The target is an HPr family phosphocarrier protein from Neobacillus.

Target sequence: MMQQTVELNNMDVLGLKPITQLVQEASRFHSEISLTHKGRKVNLKSLLGVTTLMLGNKQKVTIETSGQDEKEALEHLLKKLESFS

Starting nanobody, numbered sequentially along the chain: QVQLVETGGGLVQPGGSLRLSCTASGFTDGISISNWVRQAPGKGLEWLSGILSIGDRTSYADSVKGRFTISRDNAKNTLYLQMNSLQPDDTAVYFCARLDLYDDGGLVTAMIYWGQGTQVTVSS

Computed backbone of the complex, before any changes:
């Protein structure tokens, strides 16, 4: 299992576009992937789950990956977060 | 036809309170997130608070936490924002926004709906 905490930036006011893109990219990996915000953990492959976190700019989230491609998944998702500008 | 209508804005003195309402019509049942967003003069949109359509989970921006309370009355299809301790920099147009989530045959999609806004002015 690998994990990284990051601060969200470049989110639109409701966060829908970047969250949708993140969910789509996470769904391409075999690993189990979760997103945690303020103690609430959801499946990062679930748009419904992630939108219920009501995420916005300057909030910190933790991405966890566990599985055969866990390193590649984490690295890719972190790069995707940087490209939201 | 789906529609969101905000009411309850107006002029209030600093330190005062207002309760905003947003009445929804034409929506089907399902999972949604209802939100309050504001736009101050010459500024961009600022998200304030959100509430899930089921359960009691809410979220607030740090700028309003402790002063504003989001709630809903499902029987009336109405979303509320109770605003206390208002200050001049709370002056803005306040919008309700609704994010509907649909499971369409294995794809989850989302639709965003906006109200027209209601003006809140905090001035002595």
């Amino acid at each position: 299992m690998m994990q990284q905490t990051v601060e969200l930036n470049n989110m639109d006011v409701l966060g829908l576009k970047p969250i949708t893109q993140l969910v789509q990219e996470a769904s391409r990996f075999h690993s189990e992937i979760s997103l945690t915000h303020k103690g609430r953990k959801v499946n990062l492959k679930s748009l419904l789950g992630v939108t219920t976190l009501m995420l916005g700019n300057k909030q910190k989230v933790t991405i966890e990956t566990s599985g055969q491609d866990e390193k590649e998944a984490l690295e890719h998702l972190l790069k995707k977060l940087e490209s939201f500008s | 036809q789906v529609q969101l209508v905000e009411t309850g804005g107006g002029l209030v003195q600093p330190g005062g309170s207002l309760r905003l309402s947003c009445t929804a019509s034409g929506f089907t049942d399902g999972i949604s997130i209802s939100n309050w967003v504001r736009q101050a003069p010459g500024k961009g949109l600022e998200w304030l608070s959100g509430i899930l359509s089921i359960g009691d989970r809410t979220s607030y921006a740090d700028s309003v936490k402790g002063r504003f309370t989001i709630s809903r009355d499902n029987a009336k299809n109405t979303l509320y924002l109770q605003m206390n301790s208002l200050q001049p920099d709370d002056t803005a147009v306040y919008f309700c926004a609704r994010l509907d989530l649909y499971d369409d045959g294995g794809l989850v999609t989302a639709m965003i709906y906006w109200g027209q806004g209601t003006q809140v002015t905090v001035s002595s």

All structures and changes in binding described here are computed predictions that no experiment has checked.

What does R57Q+L101Q do to the starting design? In the binder's CDR2, R57 lies against target R40, T52 and M54 and hydrogen-bonds to T52. In CDR3, L101 rests on target L48 and T51.

Result: The mutant is predicted to bind far worse and is dropped. It has no reliable modelled pose, but glutamine plausibly lacks both arginine's reach and leucine's nonpolar fit.

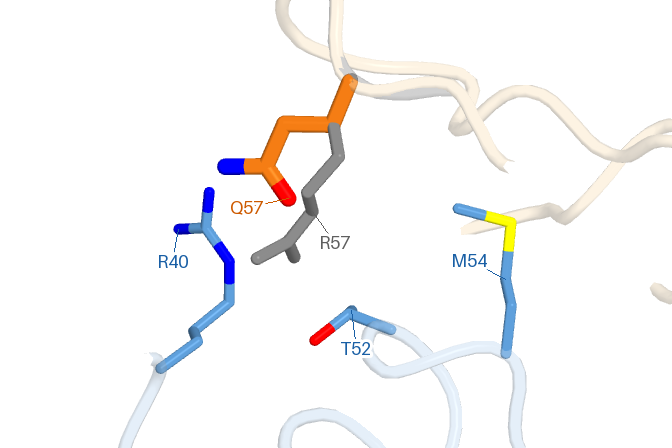
R57Q overlaid on the earlier pose near target R40, T52 and M54, with the old side chain gray, the new one orange and target residues blue. Throughout, dashed lines are the polar contacts of just the one model drawn; some don't hold up in repeat predictions, and the text doesn't count them.

How does D29S+V108T fare? Binder D29 in CDR1 has no lasting target contact, while V108 in CDR3 grazes target L47 and L48.

Result: The pair is predicted to be helpful, giving the best design so far. T108 settles against target L47, and S29 stays out of contact. Closer packing or the removal of a charge may contribute, though neither replacement is tested alone.

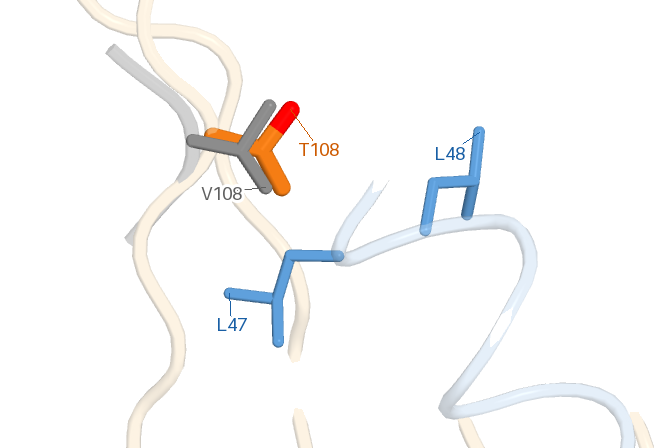
V108T beside target L47 and L48.

What happens when D103E+L107I+I112T is added in CDR3? Of the old residues, only I112 steadily touches the target, at L14 and L16.

Result: This mutant is expected to be a weaker binder and is set aside. Its placement on the target is uncertain, so contacts cannot explain the loss.

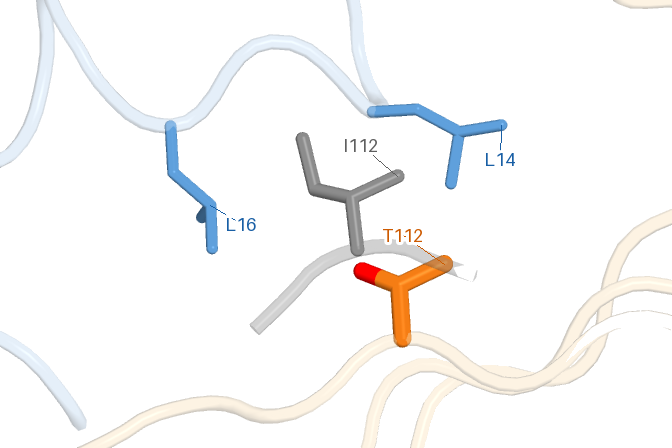
I112T beside target L14 and L16.

Does G55D matter, given that this CDR2 glycine makes no consistent contact with the target?

Result: The mutant is predicted to bind better and becomes the best design so far. D55 finds no steady partner either, so contacts offer no explanation. It might restrain the loop or offset the positive charges of binder R57 and target R40.

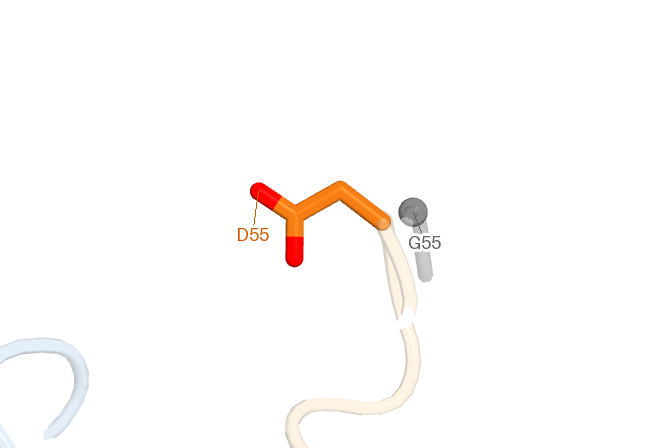
G55D, with no target residue near enough to draw.

With D55 in place, what does L107I+I112T do? Binder L107 has no regular target partner, and I112 leans on target L14 and L16.

Result: The pair is predicted to be harmless but brings no gain and is not kept. T112 still meets both leucines, probably because threonine retains isoleucine's branching and a methyl group.

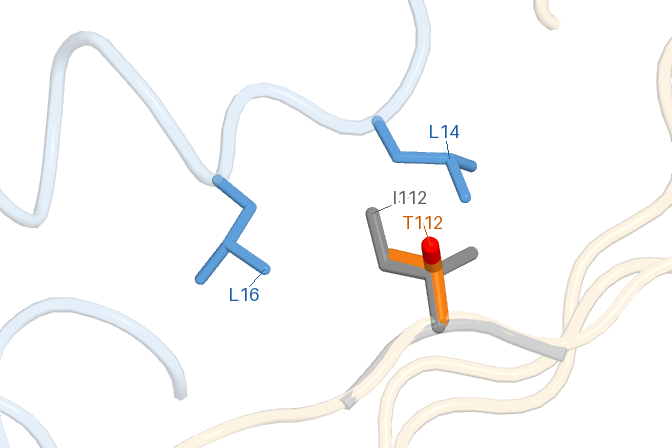
I112T with target L14 and L16.

What about S53N+L107I+I112T? Binder S53 in CDR2, like L107, makes no stable contact, whereas I112 touches target L14 and L16.

Result: It is predicted to bind about as well as the best design so far, which stands. N53 and I107 do not engage the target. T112 keeps target L14 but loses L16, suggesting that this particular contact is dispensable.

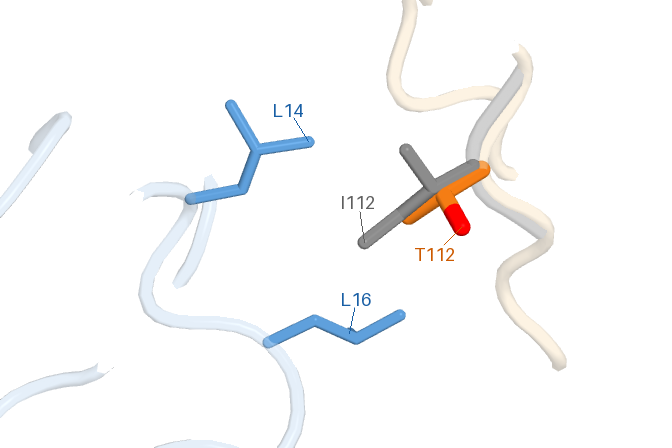
I112T near target L14 and L16.

How does D103E+I112T compare? It lengthens a CDR3 acid that has no steady contact and shrinks the residue lying on target L14 and L16.

Result: Predicted binding is essentially unchanged, and neither replacement is carried forward. E103 brushes target L48 while T112 holds only L14, apparently minor adjustments.

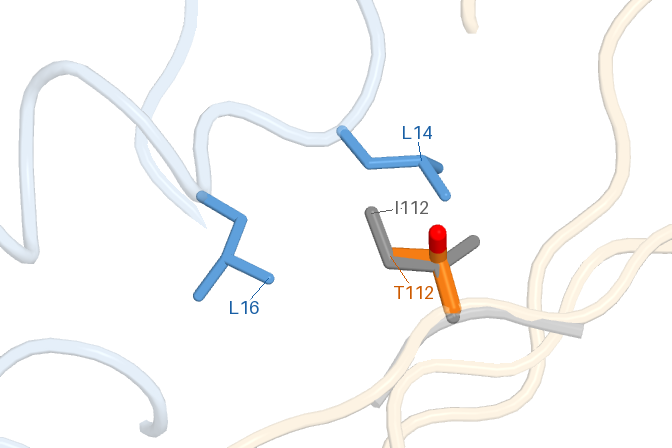
I112T shown with target L14 and L16.

What does D103E do alone, at a position where aspartate does not consistently reach the target?

Result: The replacement is predicted to be harmless, and the best design so far keeps D103. The longer glutamate lies against target L48, but a charged side chain presumably gains little from meeting a leucine.

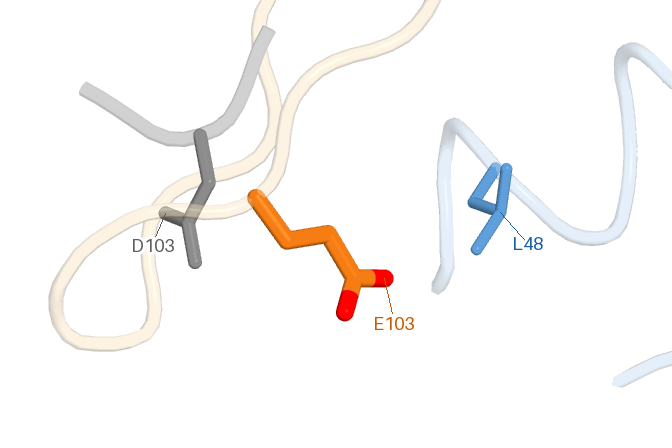
D103E beside target L48.

What follows from D55G+T108V, which restores two starting residues? Binder D55 has no lasting contact, and T108 sits on target L47.

Result: A much weaker binder is expected, so D55 and T108 stay. V108 still meets target L47, and binder L99 even gains target T51, so the contacts do not account for the drop. Undoing G55D, predicted to help on its own, is a likely contributor.

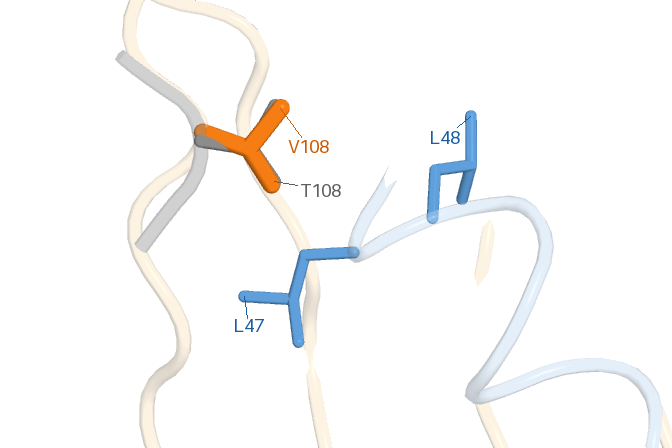
T108V beside target L47 and L48.

What is the effect of I33L+T58V+I112W? Binder I33 in CDR1 presses on target M54, which T58 in CDR2 only skims, and I112 covers target L14 and L16.

Result: The combination is predicted to be very harmful and is discarded. L33 reaches target V13 as well as M54, V58 still skims M54, and W112 keeps only L14. Binder V37 and W47 gain target L14, but N35 loses it, and V37 and L45 lose target V13. The bulky tryptophan or the differently branched leucine may disturb the framework's fit.

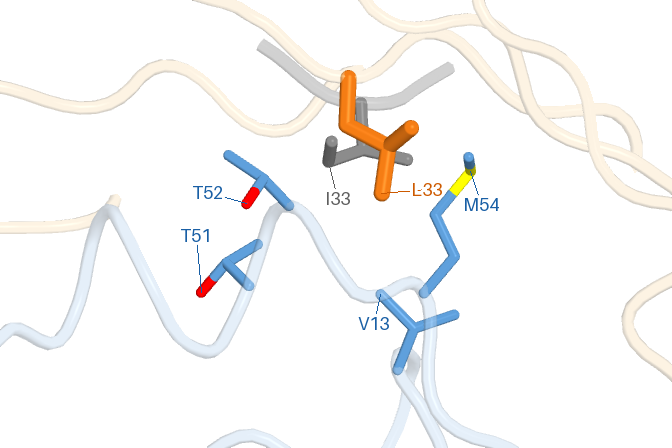
I33L among target V13, T51, T52 and M54.

How does the binder respond to R57N+L101H+I112Q? Its R57 lies along target R40 and hydrogen-bonds to the T52 backbone. L101 contacts target L48 and T51, and I112 contacts target L14 and L16.

Result: The mutant is predicted to bind much worse and is not kept. No dependable pose emerges. Asparagine may be too short for the backbone bond, and histidine and glutamine may be poor partners for the target's leucines.

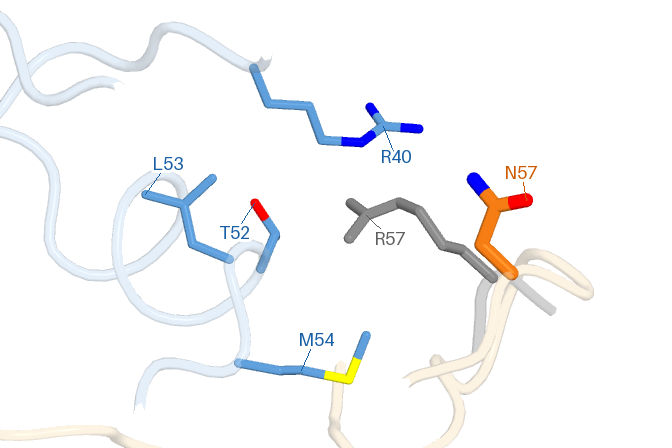
R57N overlaid on the earlier pose, with target R40, T52, L53 and M54.

What comes of N35D+L52V+A110K, one replacement in each CDR? The old residues touch target L14, T52 and L16, respectively.

Result: This is expected to be a far weaker binder, leaving the best design so far unchanged. The nanobody docks differently, with D35 against target L16, V52 just reaching V13 and K110 just reaching M54. Burying new charges against leucines is probably costly, and the shorter valine may add to the loss.

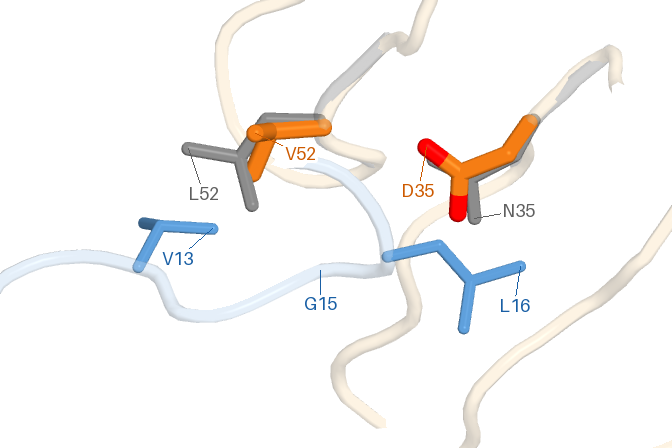
N35D and L52V near target V13, G15 and L16, with the old binder overlaid on the new pose.

What does G50M+I51Y+R57Y do in CDR2? Binder G50 and I51 lightly touch target M54, while R57 meets target R40 and bonds to the T52 backbone.

Result: The set is predicted to be strongly harmful and is dropped. M50 lies on target T52 and M54, Y51 has no steady partner, and Y57 keeps R40 without the backbone bond. Binder I33 and S59 lose target M54. Those losses may outweigh the gains elsewhere: binder W47 reaches target M54, L101 reaches target L47, and D62 forms a salt bridge with target K38, which is no longer close to binder K65.

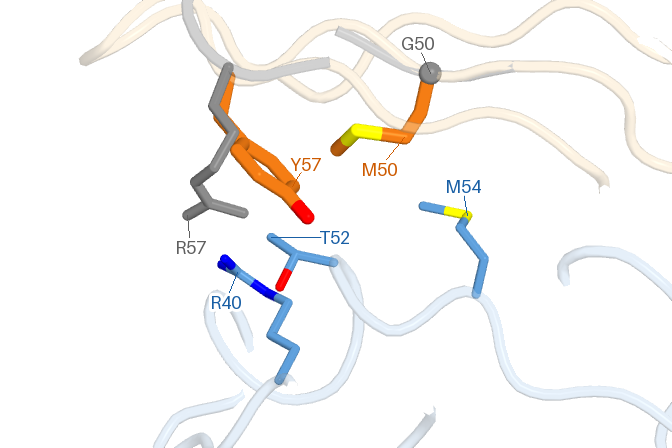
R57Y and G50M near target R40, T52 and M54, with the old binder overlaid on the new pose.

What does I112T do by itself, where isoleucine rests on target L14 and L16?

Result: It is predicted to be harmless, with no advantage, so I112 stays. Threonine touches both leucines, suggesting that a compact branched side chain is enough here.

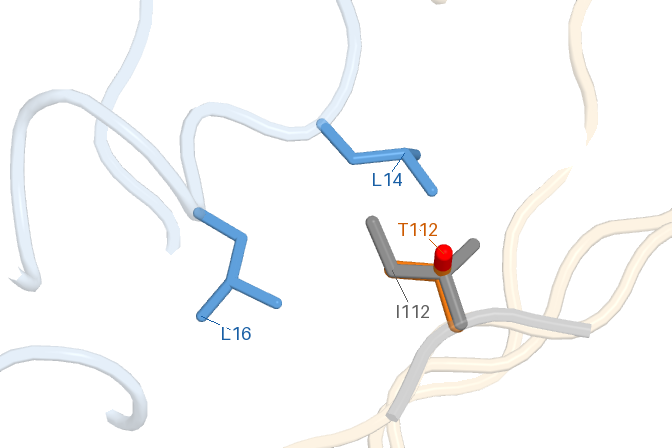
I112T next to target L14 and L16.

How does S32Y+D103E+L107I fare, when none of these CDR1 and CDR3 residues steadily contacts the target?

Result: The mutant is expected to be a stronger binder and becomes the best design so far. E103 grazes target L48, while Y32 and I107 make no lasting contact, leaving the gain unexplained. Since D103E alone is predicted to be neutral, Y32 or the combination may be shaping the loops.

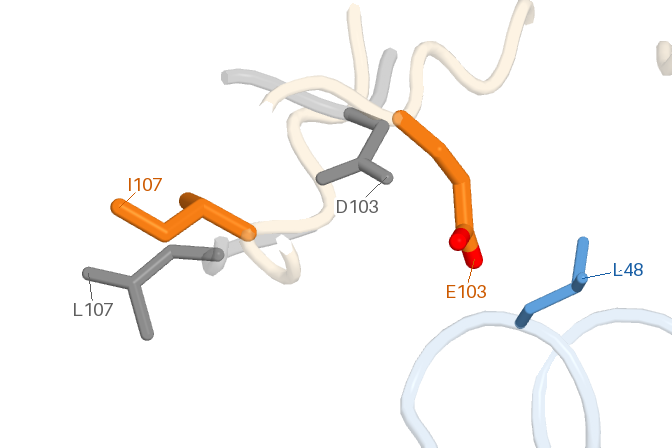
D103E and L107I with target L48.

What happens with I31L+E103F+T108V? Binder I31 in CDR1 sits on target L48, E103 brushes that same leucine, and T108 rests on target L47.

Result: This mutant is predicted to bind far worse and is rejected. Without a trustworthy pose the cause is unclear, although both mutants that restore V108 alongside other replacements fare badly.

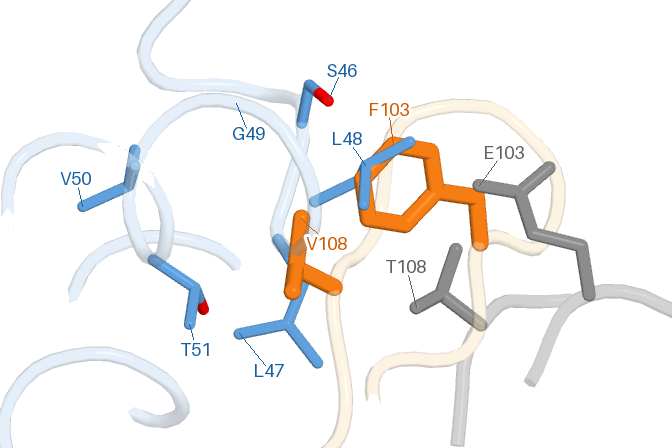
T108V and E103F overlaid on the earlier pose, near target L47, L48 and T51.

The best design overall carries D29S+S32Y+G55D+D103E+L107I+V108T. It has a confidently modelled interface and is predicted to bind far better than the starting nanobody.

Final sequence: QVQLVETGGGLVQPGGSLRLSCTASGFTSGIYISNWVRQAPGKGLEWLSGILSIDDRTSYADSVKGRFTISRDNAKNTLYLQMNSLQPDDTAVYFCARLDLYEDGGITTAMIYWGQGTQVTVSS

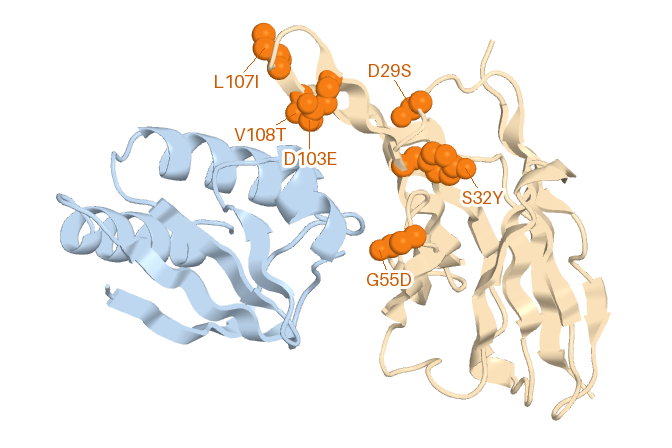
The final complex, with the target pale blue, the binder pale orange and side chains that differ from the start as orange spheres.

The predictions favor a binder that covers this largely nonpolar site with closely fitting, mostly uncharged side chains. Framework V37, L45 and W114 surround target V13, while binder N35, L99, A110 and I112 cover target L14 and L16. Aliphatic I31, I33, L52 and L101 meet the target stretch from L48 to M54, and binder R57 supplies a long hydrogen-bond donor to the target's T52 backbone. Several of these roles rest on modelled contacts or grouped replacements only.

The predictions also favor aspartate at binder position 55 and, less certainly, threonine at 108 and the grouping of Y32, E103 and I107. Position 112 accepts isoleucine or threonine. They argue against combinations that replace R57, make L101 polar, put charges at 35 and 110, or add bulk at 50, 51 or 112. Extra hydrophobic surface or a new contact does not by itself promise stronger predicted binding.